The target is an archaeal N-alpha-acetyltransferase 60.

Target sequence: MKKVIRCVSNKDMELLVKMYLIDVENHLQRAEQFANDLIFRFKTIICINEEKILGTITWDTRGGLDDGVVELLGLGVNSSYRRQGIAKLLTFSLIDKAKKYFSNAGYKLRVIYLFMERGNNIARSFYKNIGFREVSELPAFYPHDDAAIWIKYF

Starting binder: MKENWSFLNFVGGPGRGFEVEDKASEVLSKFPPDDDVEVVTQKVFEAVVKFLKEEYGRDVKDELTQAVIFDRVRSFVKFRRKQRQ

Modelled complex:
């Protein structure tokens, strides 16, 4: 099995829709909106093999170029391909892309932050192991939980 | 096992954020696509906060939480209206 890590393009629309329909829910309109957001609204890196998308990580910048701030907006890995280091590969690829994004403009990446449900212990363990730490909470941010804010400094 | 999306919901989080986004989309659809973006954002924001309280019991009183939700609603409104143009 040959995995490729690369930036998403508009040619990935059908595969992203299929991934949503299979891995998230059978809802075509939401699947199309999801794929559209990953391709056109935000910055997305995918892990893909010949047959399907195995995982995605999505990010965007916050503030100006001199702020050096990135939000990690989402990270997902297909349930059949977990525990193969794909989430870590995607996250390191994000860090590399974000560093290049700022350095190409003469600035530096300073911060990557993310929100997660406070009760998401699997995500906590994962992000802690790669150098993120919890710095705050947002009460009532999610329908069923508060948000925890995690950050990695560079 | 739960769905593995840690994110693209501007407010709702993995697995349940799509319900909040659906509500935001419903409210947004009631405004002409060229209305003032800040006015529309305020209306959608009020509806989202009301929906969180009424449907989930989440009373959004914290000022920082409100500001983050408002900013996400603005981003949502700008992007979704641009797509409709």
């Amino acid at each position: 099995m040959k995995k490729v890590i690369r930036c998403v393009s508009n040619k990935d629309m059908e595969l992203l829709v299929k991934m949503y329909l299979i891995d998230v829910e059978n809802h075509l309109q939401r699947a199309e909106q999801f794929a559209n957001d990953l391709i056109f609204r935000f910055k997305t890196i995918i892990c893909i093999n010949e047959e399907k998308i195995l995982g995605t990580i999505t990010w965007d910048t916050r503030g100006g170029l001199d702020d050096g701030v990135v939000e990690l907006l989402g990270l997902g890995v297909n349930s059949s391909y977990r525990r193969q280091g794909i989430a870590k590969l995607l996250t390191f690829s994000l860090i590399d892309k974000a560093k290049k994004y700022f350095s190409n403009a003469g600035y530096k990446l300073r911060v990557i932050y993310l929100f997660m449900e406070r009760g998401n212990n699997i995500a906590r363990s994962f992000y802690k192991n790669i150098g993120f730490r919890e710095v705050s909470e947002l009460p009532a941010f999610y329908p069923h939980d508060d948000a925890a804010i995690w950050i990695k400094y560079f | 096992m739960k769905e593995n999306w840690s994110f693209l919901n501007f407010v709702g989080g993995p697995g349940r954020g799509f319900e909040v986004e659906d509500k935001a989309s419903e409210v947004l659809s009631k405004f002409p696509p060229d209305d003032d973006v800040e006015v529309v954002t305020q209306k959608v924001f009020e509806a989202v906060v009301k929906f969180l309280k009424e449907e989930y019991g989440r009373d959004v009183k914290d000022e920082l939480t409100q500001a983050v939700i408002f900013d996400r609603v603005r981003s949502f409104v700008k992007f979704r209206r641009k797509q409709r143009q």

All structures and binding effects described here are computed predictions, not laboratory measurements.

## Mutant 1: P14I/R58I

The binder's Pro14 rested against target Glu117. In another loop, its Arg58 touched the target's Ala140 and Pro143, hydrogen-bonded to the backbone of Tyr142 and Asp145, and formed a salt bridge with Asp146. With both replaced by isoleucine, predicted affinity decreased sharply.

The binder shifted, leaving Ile14 with little contact. Ile58 lay against target Leu138, Ala140 and Phe141 but could not supply arginine's polar bonds, a likely part of the cost.

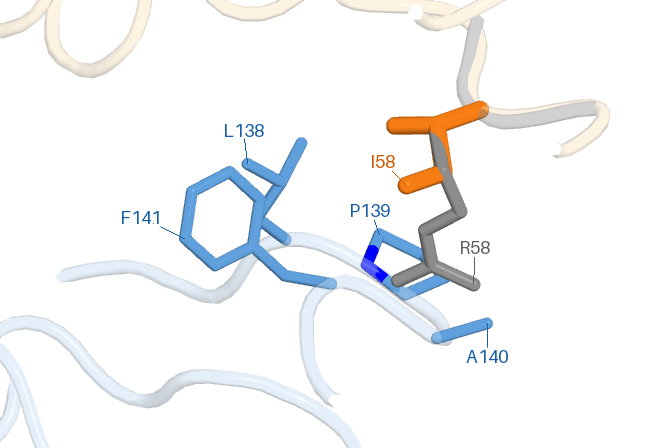
R58I near target Leu138, Ala140 and Phe141, with the old binder overlaid on the new pose (old side chain gray, new orange, target residues blue). Each close-up shows one of several predicted models, with close polar atoms joined by dashes; a bond that most other predictions lack is treated as absent in the text.

## Mutant 2: W5L/G12F

Trp5, in the binder's strand, only brushed target Asp23, Val24 and Gly76, while loop residue Gly12 grazed target Tyr142 and Pro143. Editing both caused a large decrease in predicted affinity.

In the altered pose, Leu5 made little contact and the backbone of Phe12 hydrogen-bonded to target Arg41. The loop may have needed glycine's flexibility, though either edit could be responsible.

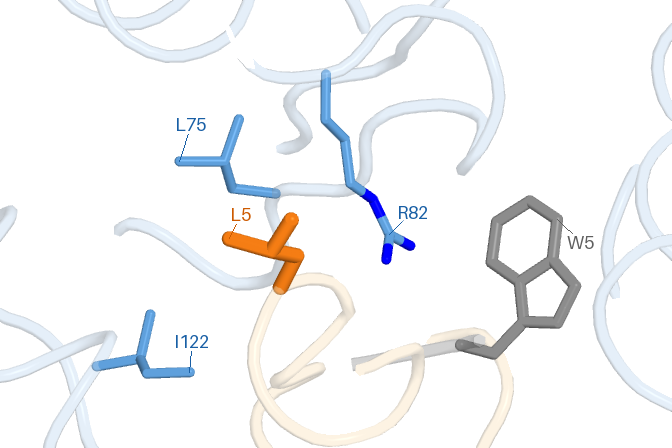
W5L near target Leu75, Arg82 and Ile122, with the old binder overlaid on the new pose.

## Mutant 3: R16V/R58W

This mutant replaced two binder arginines: Arg16, which leaned on target His144, and Arg58, with its bonds to the target's 142–146 loop. Predicted affinity decreased steeply.

Both new side chains touched target Pro143, and Trp58 also reached target Tyr142. However, the binder moved and the polar bonds at position 58 disappeared. Hydrophobic contact was apparently a poor substitute beside this acidic loop.

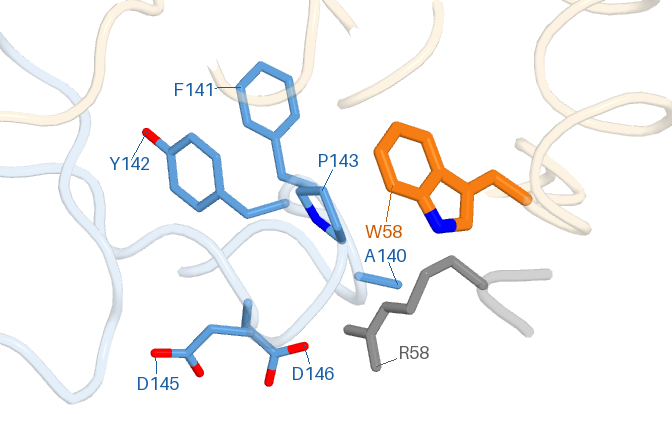
R58W beside target Tyr142, Pro143, Asp145 and Asp146.

## Mutant 4: F79L/Q83F

In the binder's third helix, Phe79 sat against target Phe40 and Arg41, and Gln83 hydrogen-bonded to target Asn36. The two edits decreased predicted affinity.

The smaller Leu79 reached only Arg41, and Phe83 found no stable partner. Either lost contact could explain the result. The starting binder remained the best design so far.

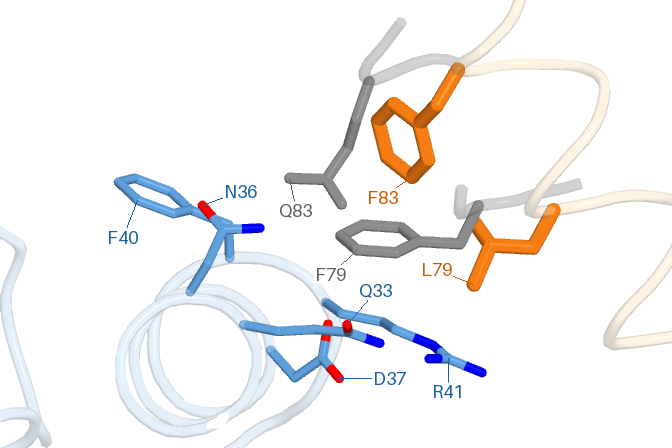
F79L/Q83F opposite target Asn36, Phe40 and Arg41.

## Mutant 5: E3K/E21D

The binder's Glu3, near its N-terminus, had no lasting contact, while Glu21 in its first helix sat near another negative charge, target Asp37. Predicted affinity increased with these edits, and both were carried forward.

Lys3 only grazed target Asp23 and Val24, and the shorter Asp21 stayed clear of the target, plausibly easing repulsion. The pose also shifted, bringing binder Asn4 into hydrogen bonds with target Asp23 and Asn78. Neither edit can be credited alone.

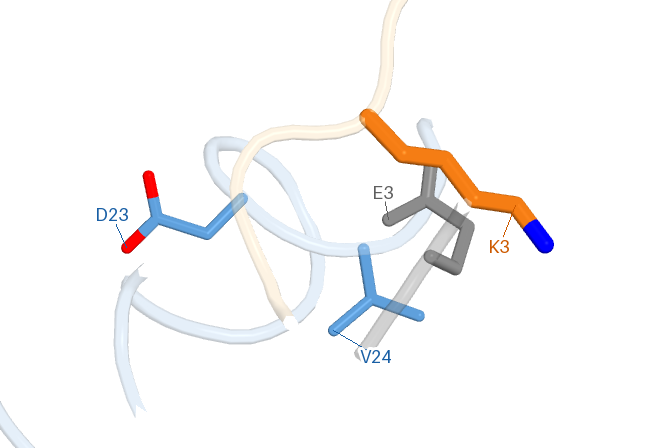
E3K near target Asp23 and Val24, with the old binder overlaid on the new pose.

## Mutant 6: V11P/Y56F

In the updated binder, loop residue Val11 nestled among target Leu38, Phe42, Thr58 and Leu73. Tyr56, in the second helix, lay against target Pro143 and His144. Predicted affinity hardly moved, and the edits were not kept.

Pro11 retained Thr58 and Leu73 as partners and added target Phe34 and Gly74. Phe56 preserved both ring contacts, suggesting that the hydroxyl contributed little.

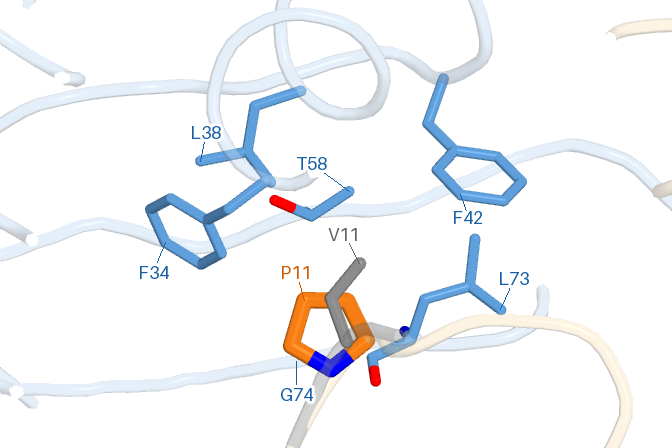
V11P among target Phe34, Leu38, Phe42, Thr58 and Leu73.

## Mutant 7: R16M/S25N

Binder Arg16 now hydrogen-bonded to the backbone of target Leu73 and touched Tyr142. Ser25, in the binder's first helix, scarcely reached target Gln33. The pair of edits increased predicted affinity, making this the best design so far.

Met16 settled against target Phe141, and Asn25 hydrogen-bonded to Gln33. Binder Phe10 also gained contact with target Glu117 and Tyr142. Flexible, nonpolar methionine suits an aromatic neighbor, and asparagine reaches farther than serine, so either may have helped.

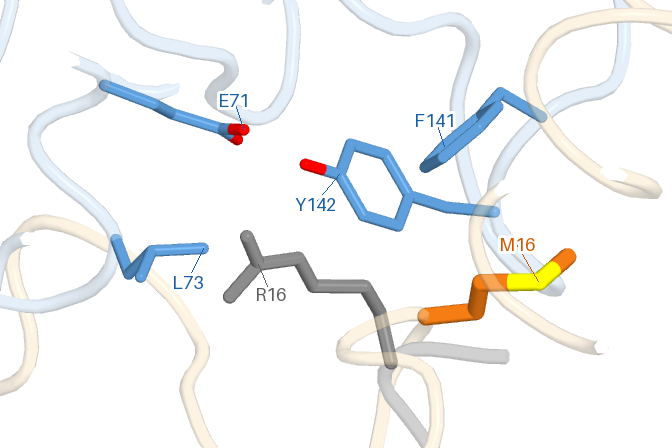
R16M near target Leu73, Phe141 and Tyr142.

## Mutant 8: G13A/Y56F

The backbone of binder Gly13 hydrogen-bonded to target Asp37 and Arg41, and Tyr56 still met target Pro143 and His144. This combination left predicted affinity about the same and was set aside.

Phe56 again preserved the ring contacts. Ala13 lost the hydrogen bonds, which were perhaps dispensable or offset by a new one from binder Asn9 to the backbone of target Leu72.

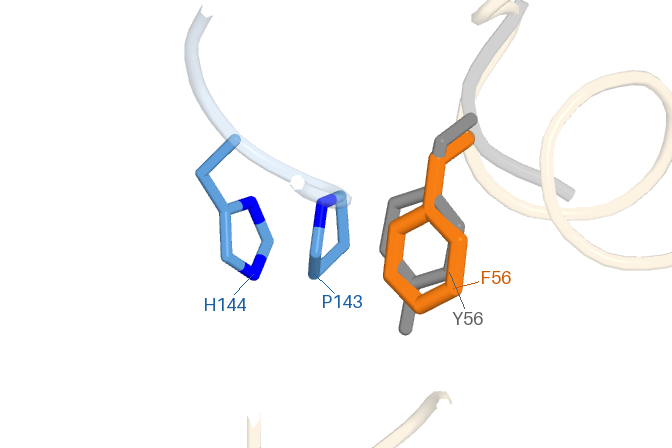
Y56F beside target Pro143 and His144.

## Mutant 9: N4S/G13F

Binder Asn4 made backbone hydrogen bonds with target Asp23 and Ser79, and side-chain bonds to Asn78 and Ser80. When it was edited along with Gly13, the partner of target Asp37 and Arg41, predicted affinity decreased.

Ser4 kept the backbone pairing but turned its side chain to Asp23. Phe13 traded hydrogen bonds for contact with target Asp37 and Phe42, while binder Val11 lost Phe42. A bulky ring may have crowded a loop that tolerated alanine.

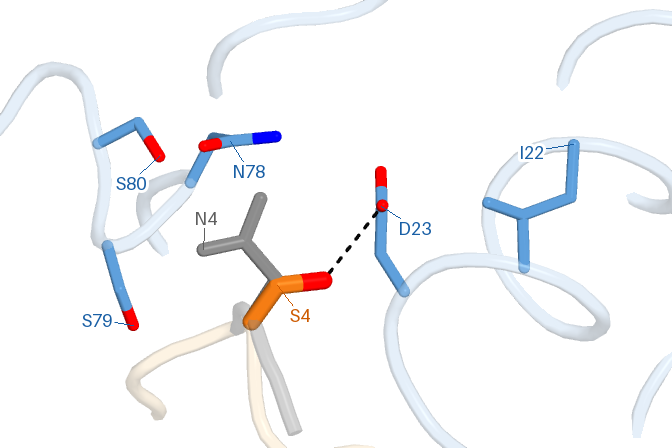
N4S near target Asp23, Asn78, Ser79 and Ser80.

## Mutant 10: F7V/L8F

On the binder's strand, Phe7 touched target Val24 and Phe34. Leu8 paired with the backbone of target Leu75 and tucked against Ala123, Phe126 and Tyr127. There was no appreciable change in predicted affinity, and neither edit was retained.

Phe8 kept those contacts and added target Ala87 and Ile122. Val7 lost its packing but made a backbone hydrogen bond to target Asn120, so gains and losses may have balanced.

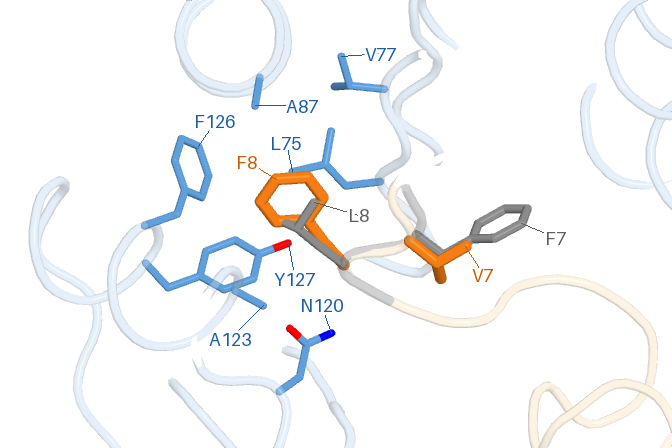
F7V/L8F near target Leu75, Asn120, Phe126 and Tyr127.

## Mutant 11: D22Q/L64I

Asp22, in the binder's first helix, formed a salt bridge with target Arg30, and Leu64, in its third, touched target Leu138. Predicted affinity decreased greatly.

Ile64 still met Leu138, but neutral Gln22 merely brushed target Gln29. The missing charge pair is the likelier cause, even though binder Glu19 picked up a salt bridge to Arg30.

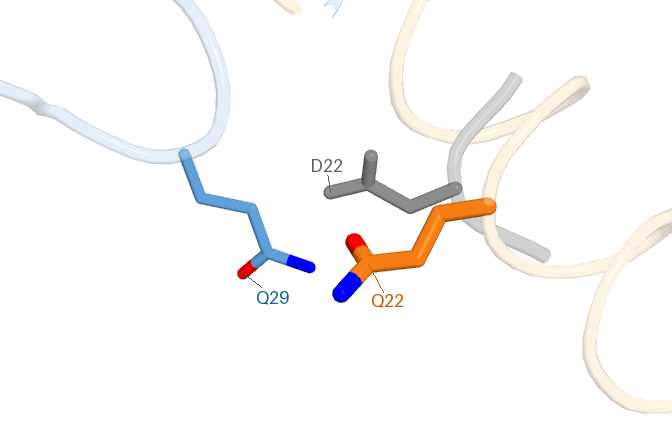
D22Q near target Gln29, with the old binder overlaid on the new pose.

## Mutant 12: N9F/R72K

The binder's strand residue Asn9 hydrogen-bonded with target Leu75, Phe115 and Tyr127. Arg72, in its third helix, paired with target Glu71 and lay against Phe115 and Phe141. Predicted affinity held roughly steady, so the best design so far stood.

Lys72 reproduced the salt bridge and packing, as another long, positive side chain might. Phe9 gave up the hydrogen bonds and touched target Phe34. The contacts do not explain why that cost so little.

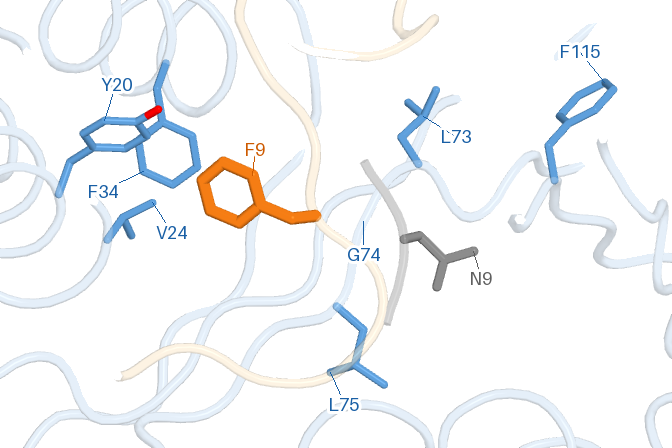
N9F near target Phe34, Leu75 and Phe115.

## Mutant 13: V20I/R80K

Val20, in the binder's first helix, touched target Pro143. Arg80, in its third, formed a salt bridge with target Asp37, close to the target's positive Arg41. A large decrease in predicted affinity followed these edits.

Neither new residue held a lasting contact. Both swaps conserved the general chemistry, so shape and reach probably mattered: lysine lacks arginine's broad, flat charged tip.

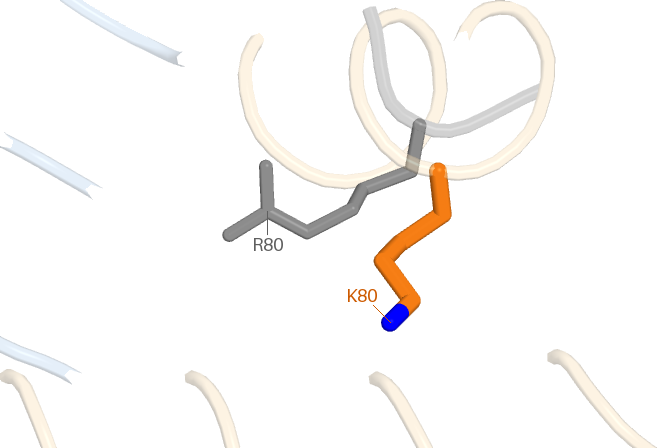
R80K, with the old binder overlaid on the new pose and no target residue close enough to draw.

## Mutant 14: F10Y/V11K

Binder Phe10 lay against target Glu117 and Tyr142, while Val11 occupied a mostly hydrophobic patch including target Phe34, Leu38 and Leu73. Predicted affinity was essentially unchanged, and the edits were dropped.

Tyr10 kept both partners, whereas Lys11 left the patch for Glu117. New contacts along the binder's strand, with target Asn120, Ile122 and Tyr127, may have compensated.

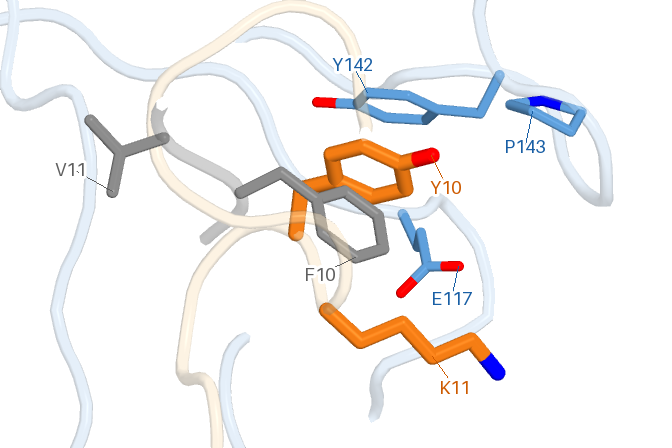
F10Y/V11K near target Glu117, Tyr142 and Pro143, with the old binder overlaid on the new pose.

## Mutant 15: N4Y/D22Q

These edits replaced binder Asn4, bonded to the target's Asp23 and residues 78–80, and binder Asp22, paired with target Arg30. They decreased predicted affinity substantially.

Tyr4 moved against target Met19, Gly76 and Val77, and the shifted binder lost backbone bonds at Trp5 and Ser6. Gln22 again lacked the salt bridge, strengthening the case for aspartate, although the disturbed strand may also have contributed.

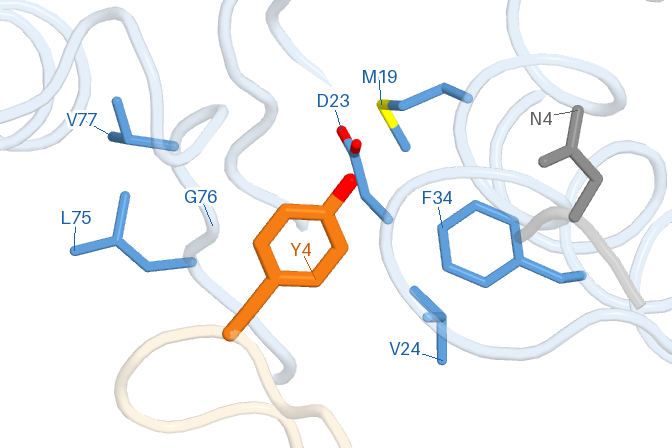
N4Y near target Met19, Gly76 and Val77, with the old binder overlaid on the new pose.

## Mutant 16: K3H/F76V

Binder Lys3 lightly touched target Asp23 and Val24, and Phe76, in the third helix, skimmed target Arg41. With both edited, predicted affinity decreased sharply.

His3 and Val76 were just as peripheral, so their direct contacts do not explain the drop. Elsewhere, binder Asn4 and Asn9 lost some hydrogen bonds, hinting at an indirect effect.

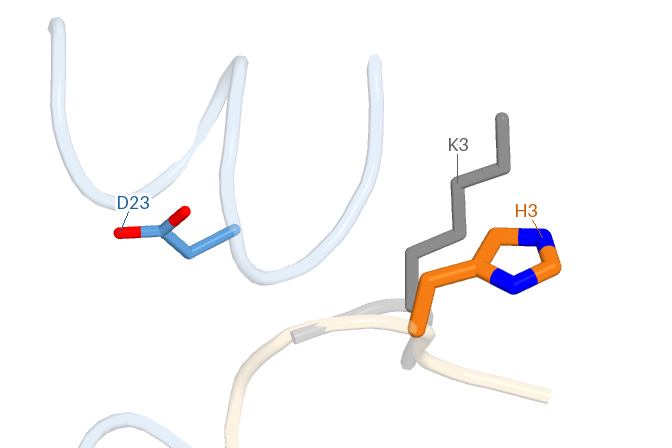
K3H beside target Asp23.

## Mutant 17: L8V/R58A

Binder Leu8 sat against target Leu75, Ala123, Phe126 and Tyr127, while Arg58 retained its bonds to the target's 142–146 loop. The decrease in predicted affinity was large.

Val8 kept its backbone pairing but exchanged Ala123 and Phe126 for target Leu114 and Met116. Ala58 hardly reached the target. Losing arginine's network is the likelier explanation, consistent with the isoleucine and tryptophan mutants.

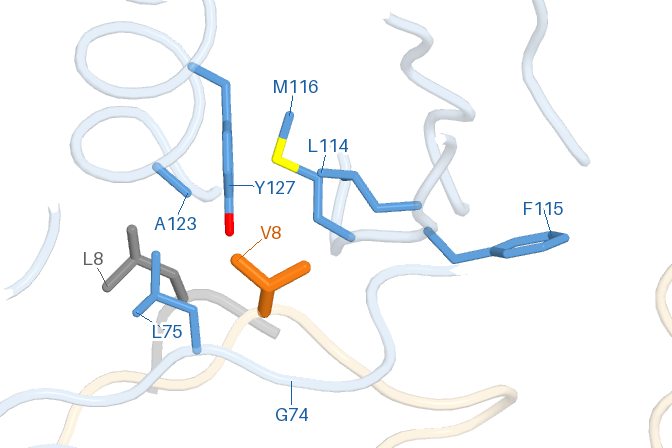
L8V among target Leu75, Leu114, Met116 and Tyr127.

## Mutant 18: L52F/Y56T

In the binder's second helix, Leu52 and Tyr56 both touched target Pro143, with Tyr56 also reaching target His144. Predicted affinity decreased for this mutant.

Phe52 spread across target residues 140–143, but Thr56 lost His144. Since phenylalanine had been tolerated at position 56, the missing ring is a plausible cause, though extra bulk at 52 could also have hurt.

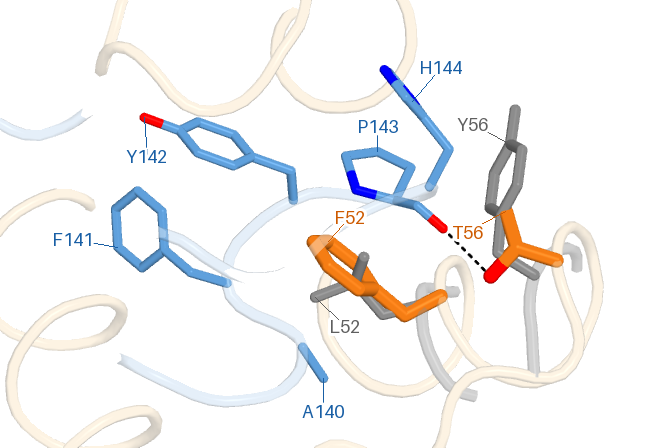
L52F/Y56T beside target Ala140 through His144.

## Mutant 19: F7L/F10K

Two binder rings were replaced: Phe7, against target Val24 and Phe34, and Phe10, against target Glu117 and Tyr142. Predicted affinity stayed about level, and the edits were not adopted.

Leu7 only grazed target Leu75. Lys10 formed a salt bridge with target Glu71 and touched Leu73, possibly making up for the lost aromatic contacts.

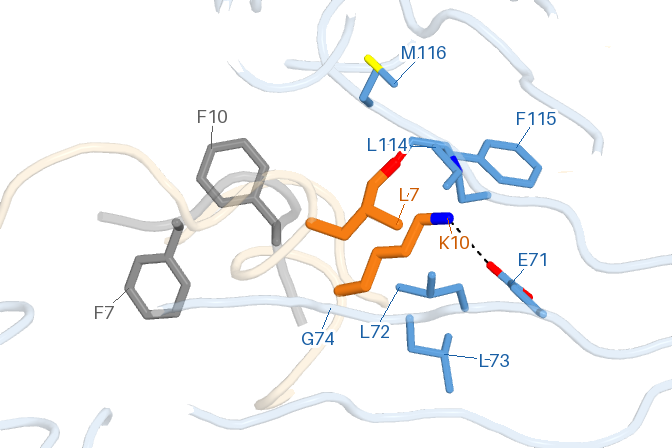
F7L/F10K near target Glu71, Leu73 and Phe115.

## What the predictions favor

The best design overall was mutant 7, carrying E3K/R16M/E21D/S25N. Its predicted affinity was far higher than the starting binder's, and its interface was modelled with confidence.

Final binder: MKKNWSFLNFVGGPGMGFEVDDKANEVLSKFPPDDDVEVVTQKVFEAVVKFLKEEYGRDVKDELTQAVIFDRVRSFVKFRRKQRQ

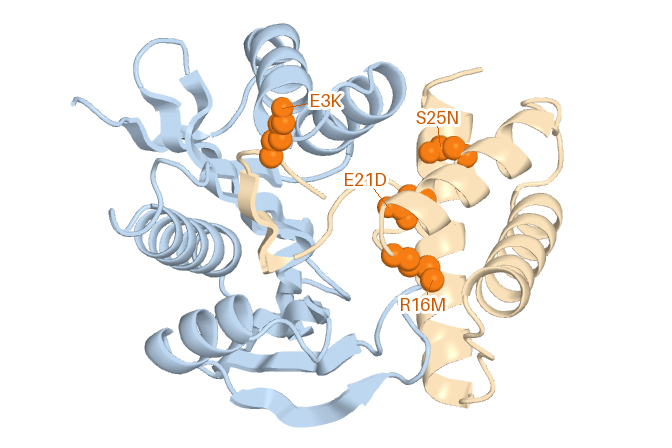
The final complex, with the target pale blue, the binder pale orange and the side chains that differ from the start as orange spheres.

The predictions favor a binder whose N-terminal residues 4–9 make backbone hydrogen bonds with the target's Asp23, Leu75, Val77 and Ser79. In that segment, the best design had a small polar Asn4, a broadly packed Trp5 and a sizeable hydrophobic residue at 8. Along the target's 138–146 stretch, the models favor arginine at binder position 58 and an aromatic ring at 56. Facing the target's 30–41 helix, they favor binder Asp22 opposite Arg30, binder Arg80 opposite Asp37, and binder Phe79 against Phe40 and Arg41.

The predicted gains came with Lys3 plus a shorter acid at 21, then methionine at 16 plus a hydrogen-bonding amide at 25. Binder positions 7, 9, 10 and 11 tolerated varied side chains, and position 72 accepted lysine. Because every edit had a partner, these individual preferences remain inferences.

The models argue against neutralizing binder Asp22, putting bulky rings at its loop glycines 12 and 13, or assuming that conservative swaps such as V20I/R80K are harmless. Most consistently, they disfavor trading Arg58's salt bridge and hydrogen bonds for a nonpolar side chain.